# A helical minibinder against a bacterial sorting domain

A tryptophan sits at one edge of this binding site, on a strand leading into a proline-asparagine-proline loop. Beyond it lie aliphatic side chains and the lysine that ends the chain. The target is a secretion system C-terminal sorting domain-containing protein from a Marinilabiliaceae bacterium.

Target sequence: MPASDVSLTANFDILTSLNDKEATIIQVWPNPFEAEILISGGTDIKQVTLVTLLGETIFKTDYSVSNIQTSHLSPGVYILKIEDNDGRISSYTLIKK

Starting binder: HPPSREEIERLVAQRDDNVKAYEEQKEKLEKLDGDERERALALLEDAGESMENQYERYKRMLQ

Folding the sequences together gives this model.
Amino acid sequence: MPASDVSLTANFDILTSLNDKEATIIQVWPNPFEAEILISGGTDIKQVTLVTLLGETIFKTDYSVSNIQTSHLSPGVYILKIEDNDGRISSYTLIKK
Amino acid sequence: HPPSREEIERLVAQRDDNVKAYEEQKEKLEKLDGDERERALALLEDAGESMENQYERYKRMLQ
């Protein structure tokens, strides 16, 4: 992969925390969200799922996305699940405003 | 795409509105019953902590 294609350098300050820089860390933002949920970092993403608090699926893909359009969603609590090809699942609890 | 400085400035300026959105969801979830209420409030608390951490990161980016 080209070195100039390091979108992870804009890895929204997860790297300003106490520890090592991790170019592969998934960032999900903003929270609260309105029109979109942005996803950066992470490679080899197998699946992205957005569910309601009650577990009802709102959005699901079988590939990597960097942006989910969410302006149609009602205010509430949502869970974003990201599964990589290694089977690791990351969960993010987000507020729609 | 990563946020622009303008987007970060807007998000930092919206802190009071974002806290209000959190509190509105808390009031809504406190009306649930039993184990569902406890689970929902725990999830909301996680979201609230993430929201404050994001705010602090954004503030540092603008300094």

Every structure here is a computational estimate, as is every gain or loss in binding, and none has been measured.

The 63-residue binder lays two helices across the site, from target Trp29 past Ile95 to Leu53. Each variant makes its swaps in the running best, initially the starting binder.

## The Leu53 loop and neighbouring strands

Against the target, the Arg39Asn + Ala40Arg form is predicted to perform far worse than the running best. Binder Arg39 originally hydrogen-bonds to the backbone of target Leu53, while binder Ala40 rests against that leucine. The variant has no reliable pose. Asparagine may be too short or arginine too bulky, but their effects cannot be separated.

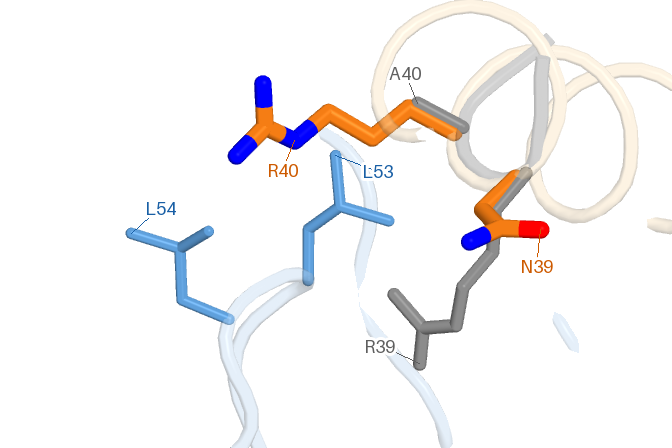
Arg39Asn + Ala40Arg overlaid on the earlier pose, with old side chains gray, new ones orange, and target Leu53 and Leu54 blue. In every panel, a dashed line is a polar contact in that particular model; the text goes by what most predictions agree on, which may be fewer bonds.

I'd call His1Tyr + Tyr22Phe + Gln25Leu a heavy loser for predicted binding. Beforehand, binder His1 grazes target Trp29, Tyr22 lies against target Ile95, and Gln25 covers target Gly76. Afterwards, the binder's placement is uncertain. Stripping polar groups from positions 22 and 25 may contribute.

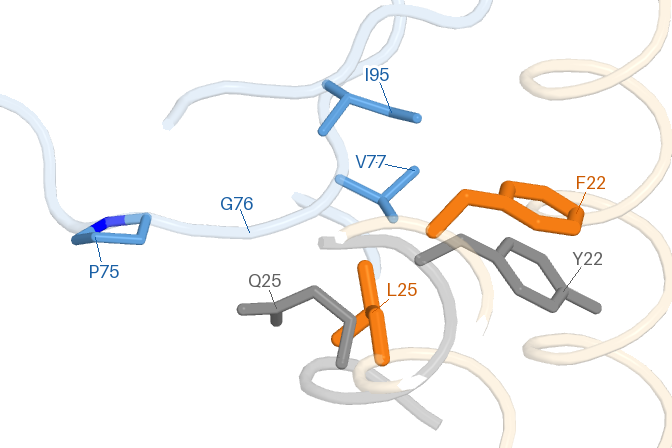
Tyr22Phe + Gln25Leu near target Pro75, Gly76, Val77 and Ile95.

## Around the proline loop and terminal lysine

The Met51Leu + Gln54Phe + Arg60Glu variant is expected to leave this binder far less able to bind. Binder Met51 normally covers target Asn31 and Pro32, while Gln54 touches target Pro30 and hydrogen-bonds to the Asn31 backbone. Binder Arg60 has no consistent partner. No dependable pose emerges, perhaps partly because a phenylalanine side chain cannot make that bond.

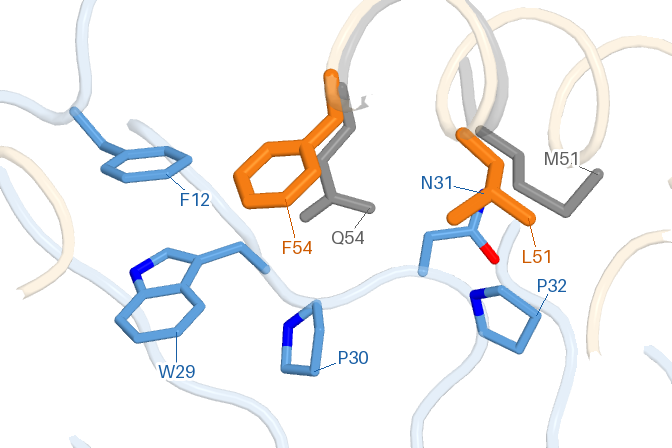
Met51Leu + Gln54Phe overlaid on the earlier pose, near target Trp29, Pro30, Asn31 and Pro32.

With Gln14Ser + Asn18Leu, this binder is computed to bind far more weakly than the running best. Both original amides hydrogen-bond to target Lys97, and binder Asn18 also meets target Pro32. Serine is shorter and leucine is nonpolar, so the lysine may lose both partners, although the new pose is unresolved.

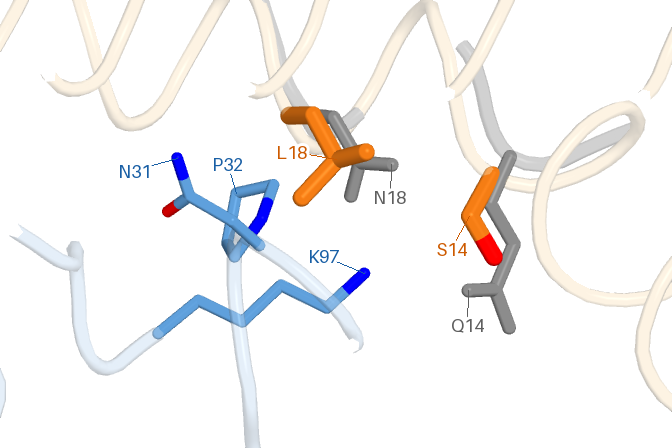
Gln14Ser + Asn18Leu overlaid on the earlier pose, near target Asn31, Pro32 and Lys97.

The Ala21Glu variant is predicted to bind the target worse. Binder Ala21 only brushes target Lys97. Glutamate could in principle pair with that lysine, but no trustworthy pose shows such a pairing, and the contacts leave the loss unexplained.

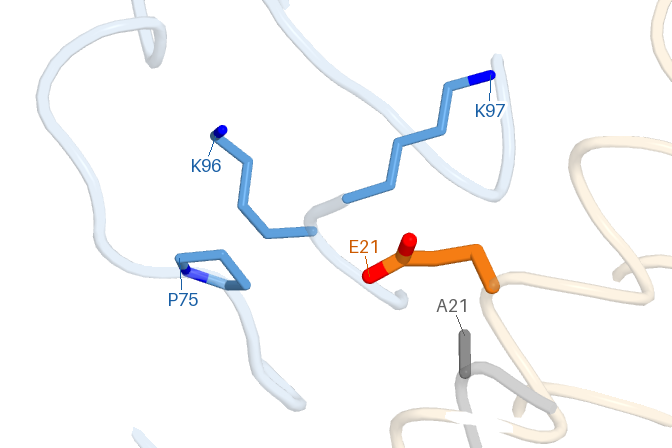
Ala21Glu beside target Pro75, Lys96 and Lys97.

Modelled binding strength for Tyr22Pro seems far lower than for the running best. The binder gives up the ring that lies on target Ile95 and can no longer be placed reliably. Proline also lacks a backbone amide hydrogen, so it probably disturbs helix 1.

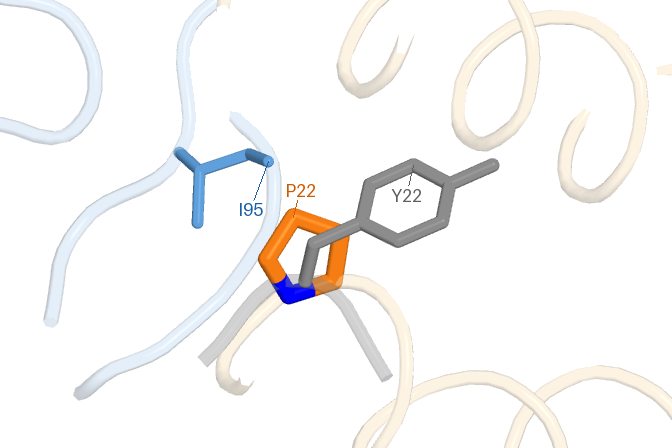
Tyr22Pro overlaid on the earlier pose, beside target Ile95.

Against the target, the Pro2Lys + Met51Leu form performs far worse in prediction. Binder Pro2 scarcely reaches target Trp29, whereas Met51 sits on target Asn31 and Pro32. The new pose is uncertain. Branched leucine may fit this loop less well than flexible methionine, but neither variant containing Met51Leu isolates it.

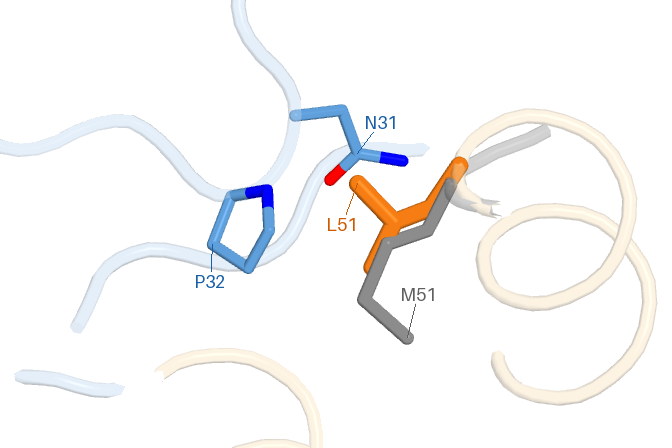
Met51Leu overlaid on the earlier pose, beside target Asn31 and Pro32.

I'd call Ser50Asn + Gln54Phe a loser by a wide computed margin. Binder Ser50 only skims target Asn31, while Gln54 bonds to that residue's backbone and touches target Pro30. Losing the glutamine amide is again a plausible cause, though there is no convincing pose to check.

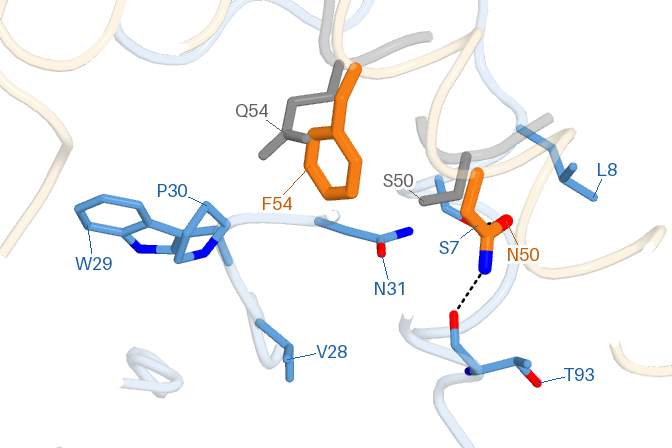
Ser50Asn + Gln54Phe near target Trp29, Pro30, Asn31 and Thr93.

## The Leu53 and Leu54 edge

The Glu36Arg variant is predicted to bind the target far better. Both the old and new side chains merely graze target Leu54, so their contacts do not explain the gain. Reversing the charge might improve longer-range electrostatics or stabilize the binder. This variant replaces the starting binder as the running best.

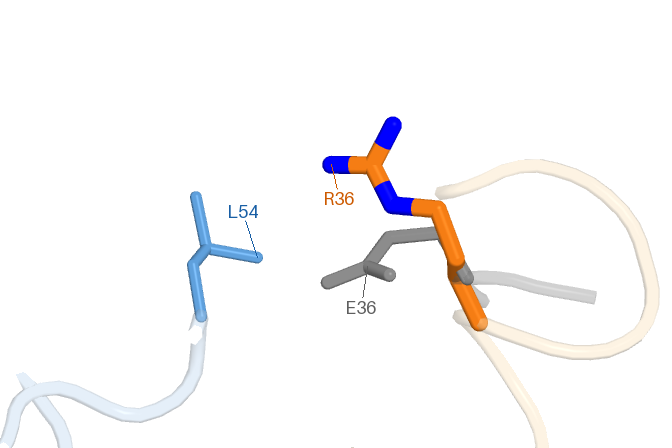
Glu36Arg beside target Leu54.

Computed binding strength for Leu29Phe seems lower than for the running best. Binder Leu29 contacts target Leu53, and phenylalanine keeps that contact while adding target Val77. However, binder Leu43 loses its contact with target Ile79. The larger ring may gain surface at the expense of nearby packing, and it is not kept.

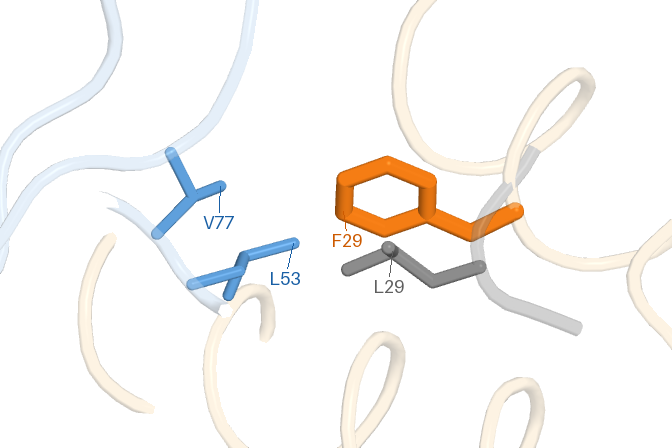
Leu29Phe beside target Leu53 and Val77.

## From Trp29 across the site

Against the target, the Glu7Gln + Leu11Met form is modelled to perform better than the running best. Binder position 7 stays against target Trp29, now without its charge. Leu11 touches target Trp29 and Pro30, but Met11 retains only Pro30, and binder Leu44 loses target Val77. These contacts do not account for the improvement. Both swaps are carried forward with Glu36Arg.

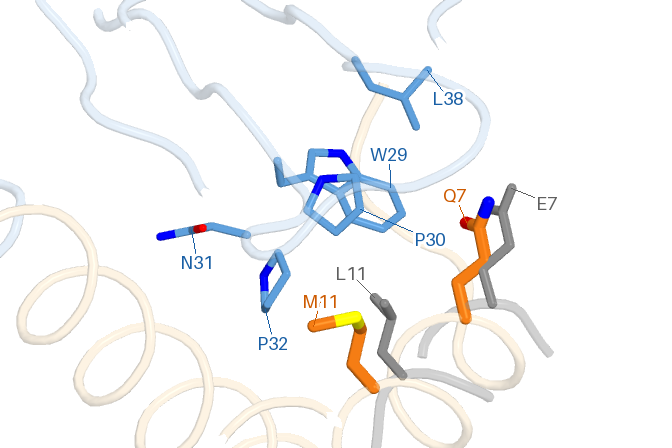
Glu7Gln + Leu11Met near target Trp29, Pro30, Asn31 and Pro32.

I'd call Ala40Ile + Met51Ser a major loser for predicted binding. The binder adopts a different pose, in which Ile40 adds target Leu54 to alanine's contact with Leu53. Binder Ser51 hydrogen-bonds to the backbone of target Thr93, replacing methionine's packing against target Asn31 and Pro32. The new contacts apparently fail to compensate for the old arrangement.

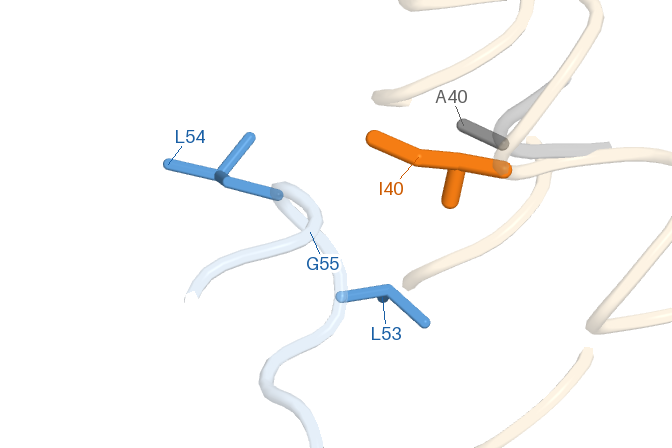
Ala40Ile near target Leu53, Leu54 and Gly55, with the old binder overlaid on the new pose.

The Gln54Leu variant is expected to leave this binder less able to bind. Leucine rests against target Asn31, but gives up glutamine's bond to that backbone and its contact with target Pro30. Binder Met11 does gain contact with target Trp29. Together with the Gln54Phe variants, this single swap suggests that the hydrogen bond matters.

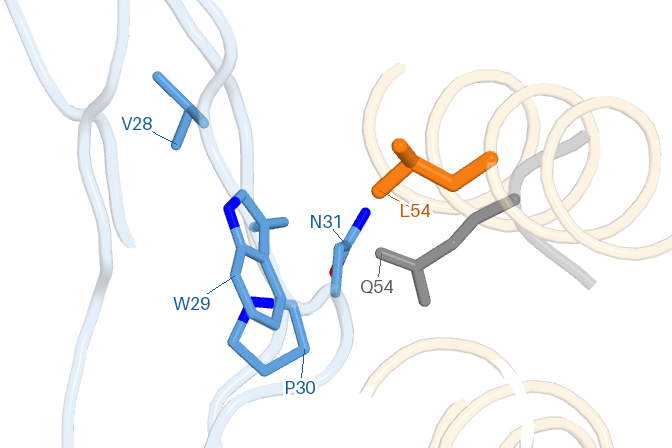
Gln54Leu near target Val28, Trp29, Pro30 and Asn31.

## Val77, Ile95 and the terminal lysine

With Leu29Phe + Leu44Ile + Arg60Gln, this binder is predicted to bind far more weakly. In the running best, binder Leu29 meets target Leu53, Leu44 meets target Ile95, and Arg60 makes no lasting contact. The variant has no dependable placement. Leu29Phe is already unfavorable alone, and beta-branched isoleucine may add strain in helix 2.

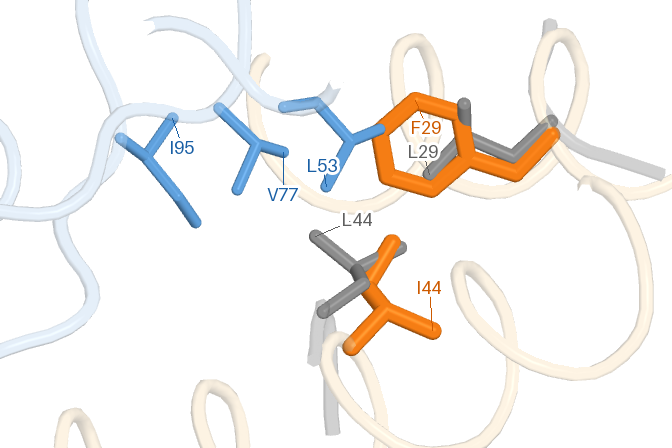
Leu29Phe + Leu44Ile overlaid on the earlier pose, near target Leu53, Val77 and Ile95.

The Asn18Met variant is computed to bind the target far worse. Binder Asn18 sits against target Pro32 and hydrogen-bonds to Lys97, while methionine leaves the pose unresolved. This echoes the variant containing Asn18Leu and suggests that the lysine needs an oxygen partner here.

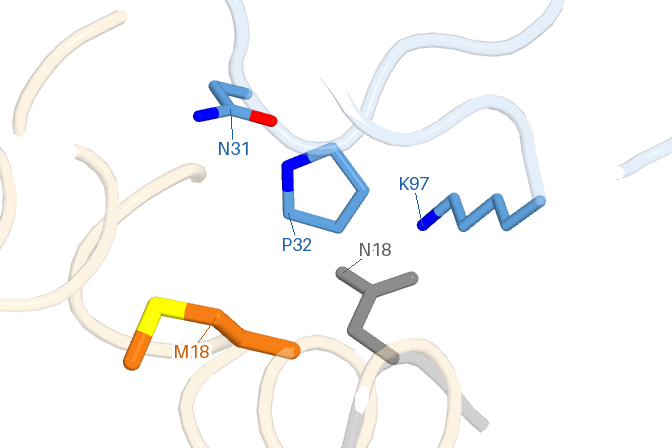
Asn18Met beside target Asn31, Pro32 and Lys97.

Predicted binding strength for His1Ser + Asn18Asp + Leu29Tyr seems higher than for the running best. Where binder His1 brushes target Trp29 and Ser40, Ser1 uses its backbone to hydrogen-bond to Ser40. Binder Asp18 stays against target Pro32 and turns the hydrogen bond with Lys97 into a salt bridge. Binder Tyr29 keeps target Leu53, reaches Val77 and hydrogen-bonds to the Val77 backbone, which phenylalanine's ring cannot do.

The pose shifts, so that binder Met11 gains target Trp29, Leu44 regains target Val77, and Gln54 leaves target Pro30. No single swap can take the credit, and all three are kept.

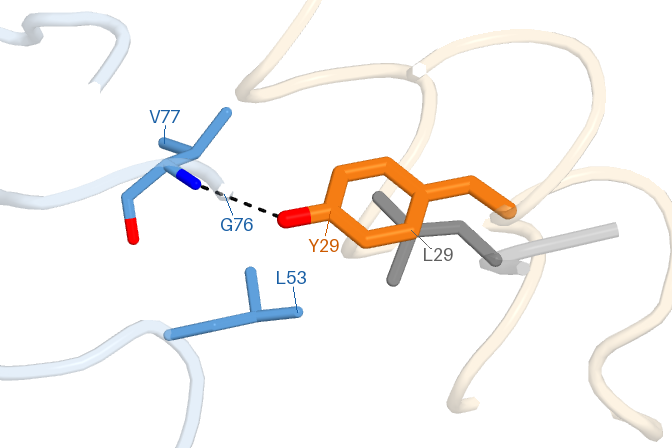
Leu29Tyr beside target Leu53, Gly76 and Val77.

## The whole interface

The overall best design carries His1Ser + Glu7Gln + Leu11Met + Asn18Asp + Leu29Tyr + Glu36Arg. Its interface is modelled with confidence, and it is predicted to bind far better than the starting binder.

Final binder: SPPSREQIERMVAQRDDDVKAYEEQKEKYEKLDGDRRERALALLEDAGESMENQYERYKRMLQ

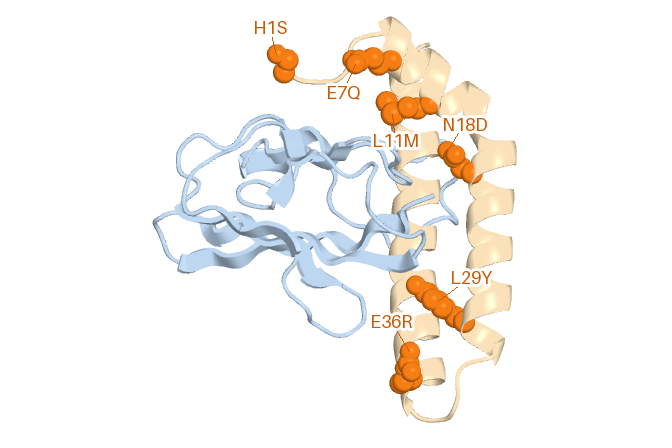
The final complex, with the target pale blue, the binder pale orange and the changed side chains as orange spheres.

The predictions favor oxygen-bearing partners for target Lys97, supplied by binder Gln14 and Asp18. Along the target's Trp29 and proline loop, they favor binder Gln7 and Met11 together, a flexible Met51, and an amide at position 54 that bonds to the backbone.

Across the target's aliphatic surface, the favored binder uses Tyr22, Leu43 and Leu44 for packing, with small alanines at 40 and 47. Its Tyr29 and Arg39 reach target backbone groups. Several of these choices are supported only by contacts or combined swaps. Binder Arg36 brings a large predicted gain on its own, despite minimal contact.

The predictions argue against nonpolar side chains at binder positions 18 and 54, glutamate at 21, proline at 22 and phenylalanine at 29. Overall, they favor packing that leaves the hydrogen bonds to the target's lysine and backbone intact.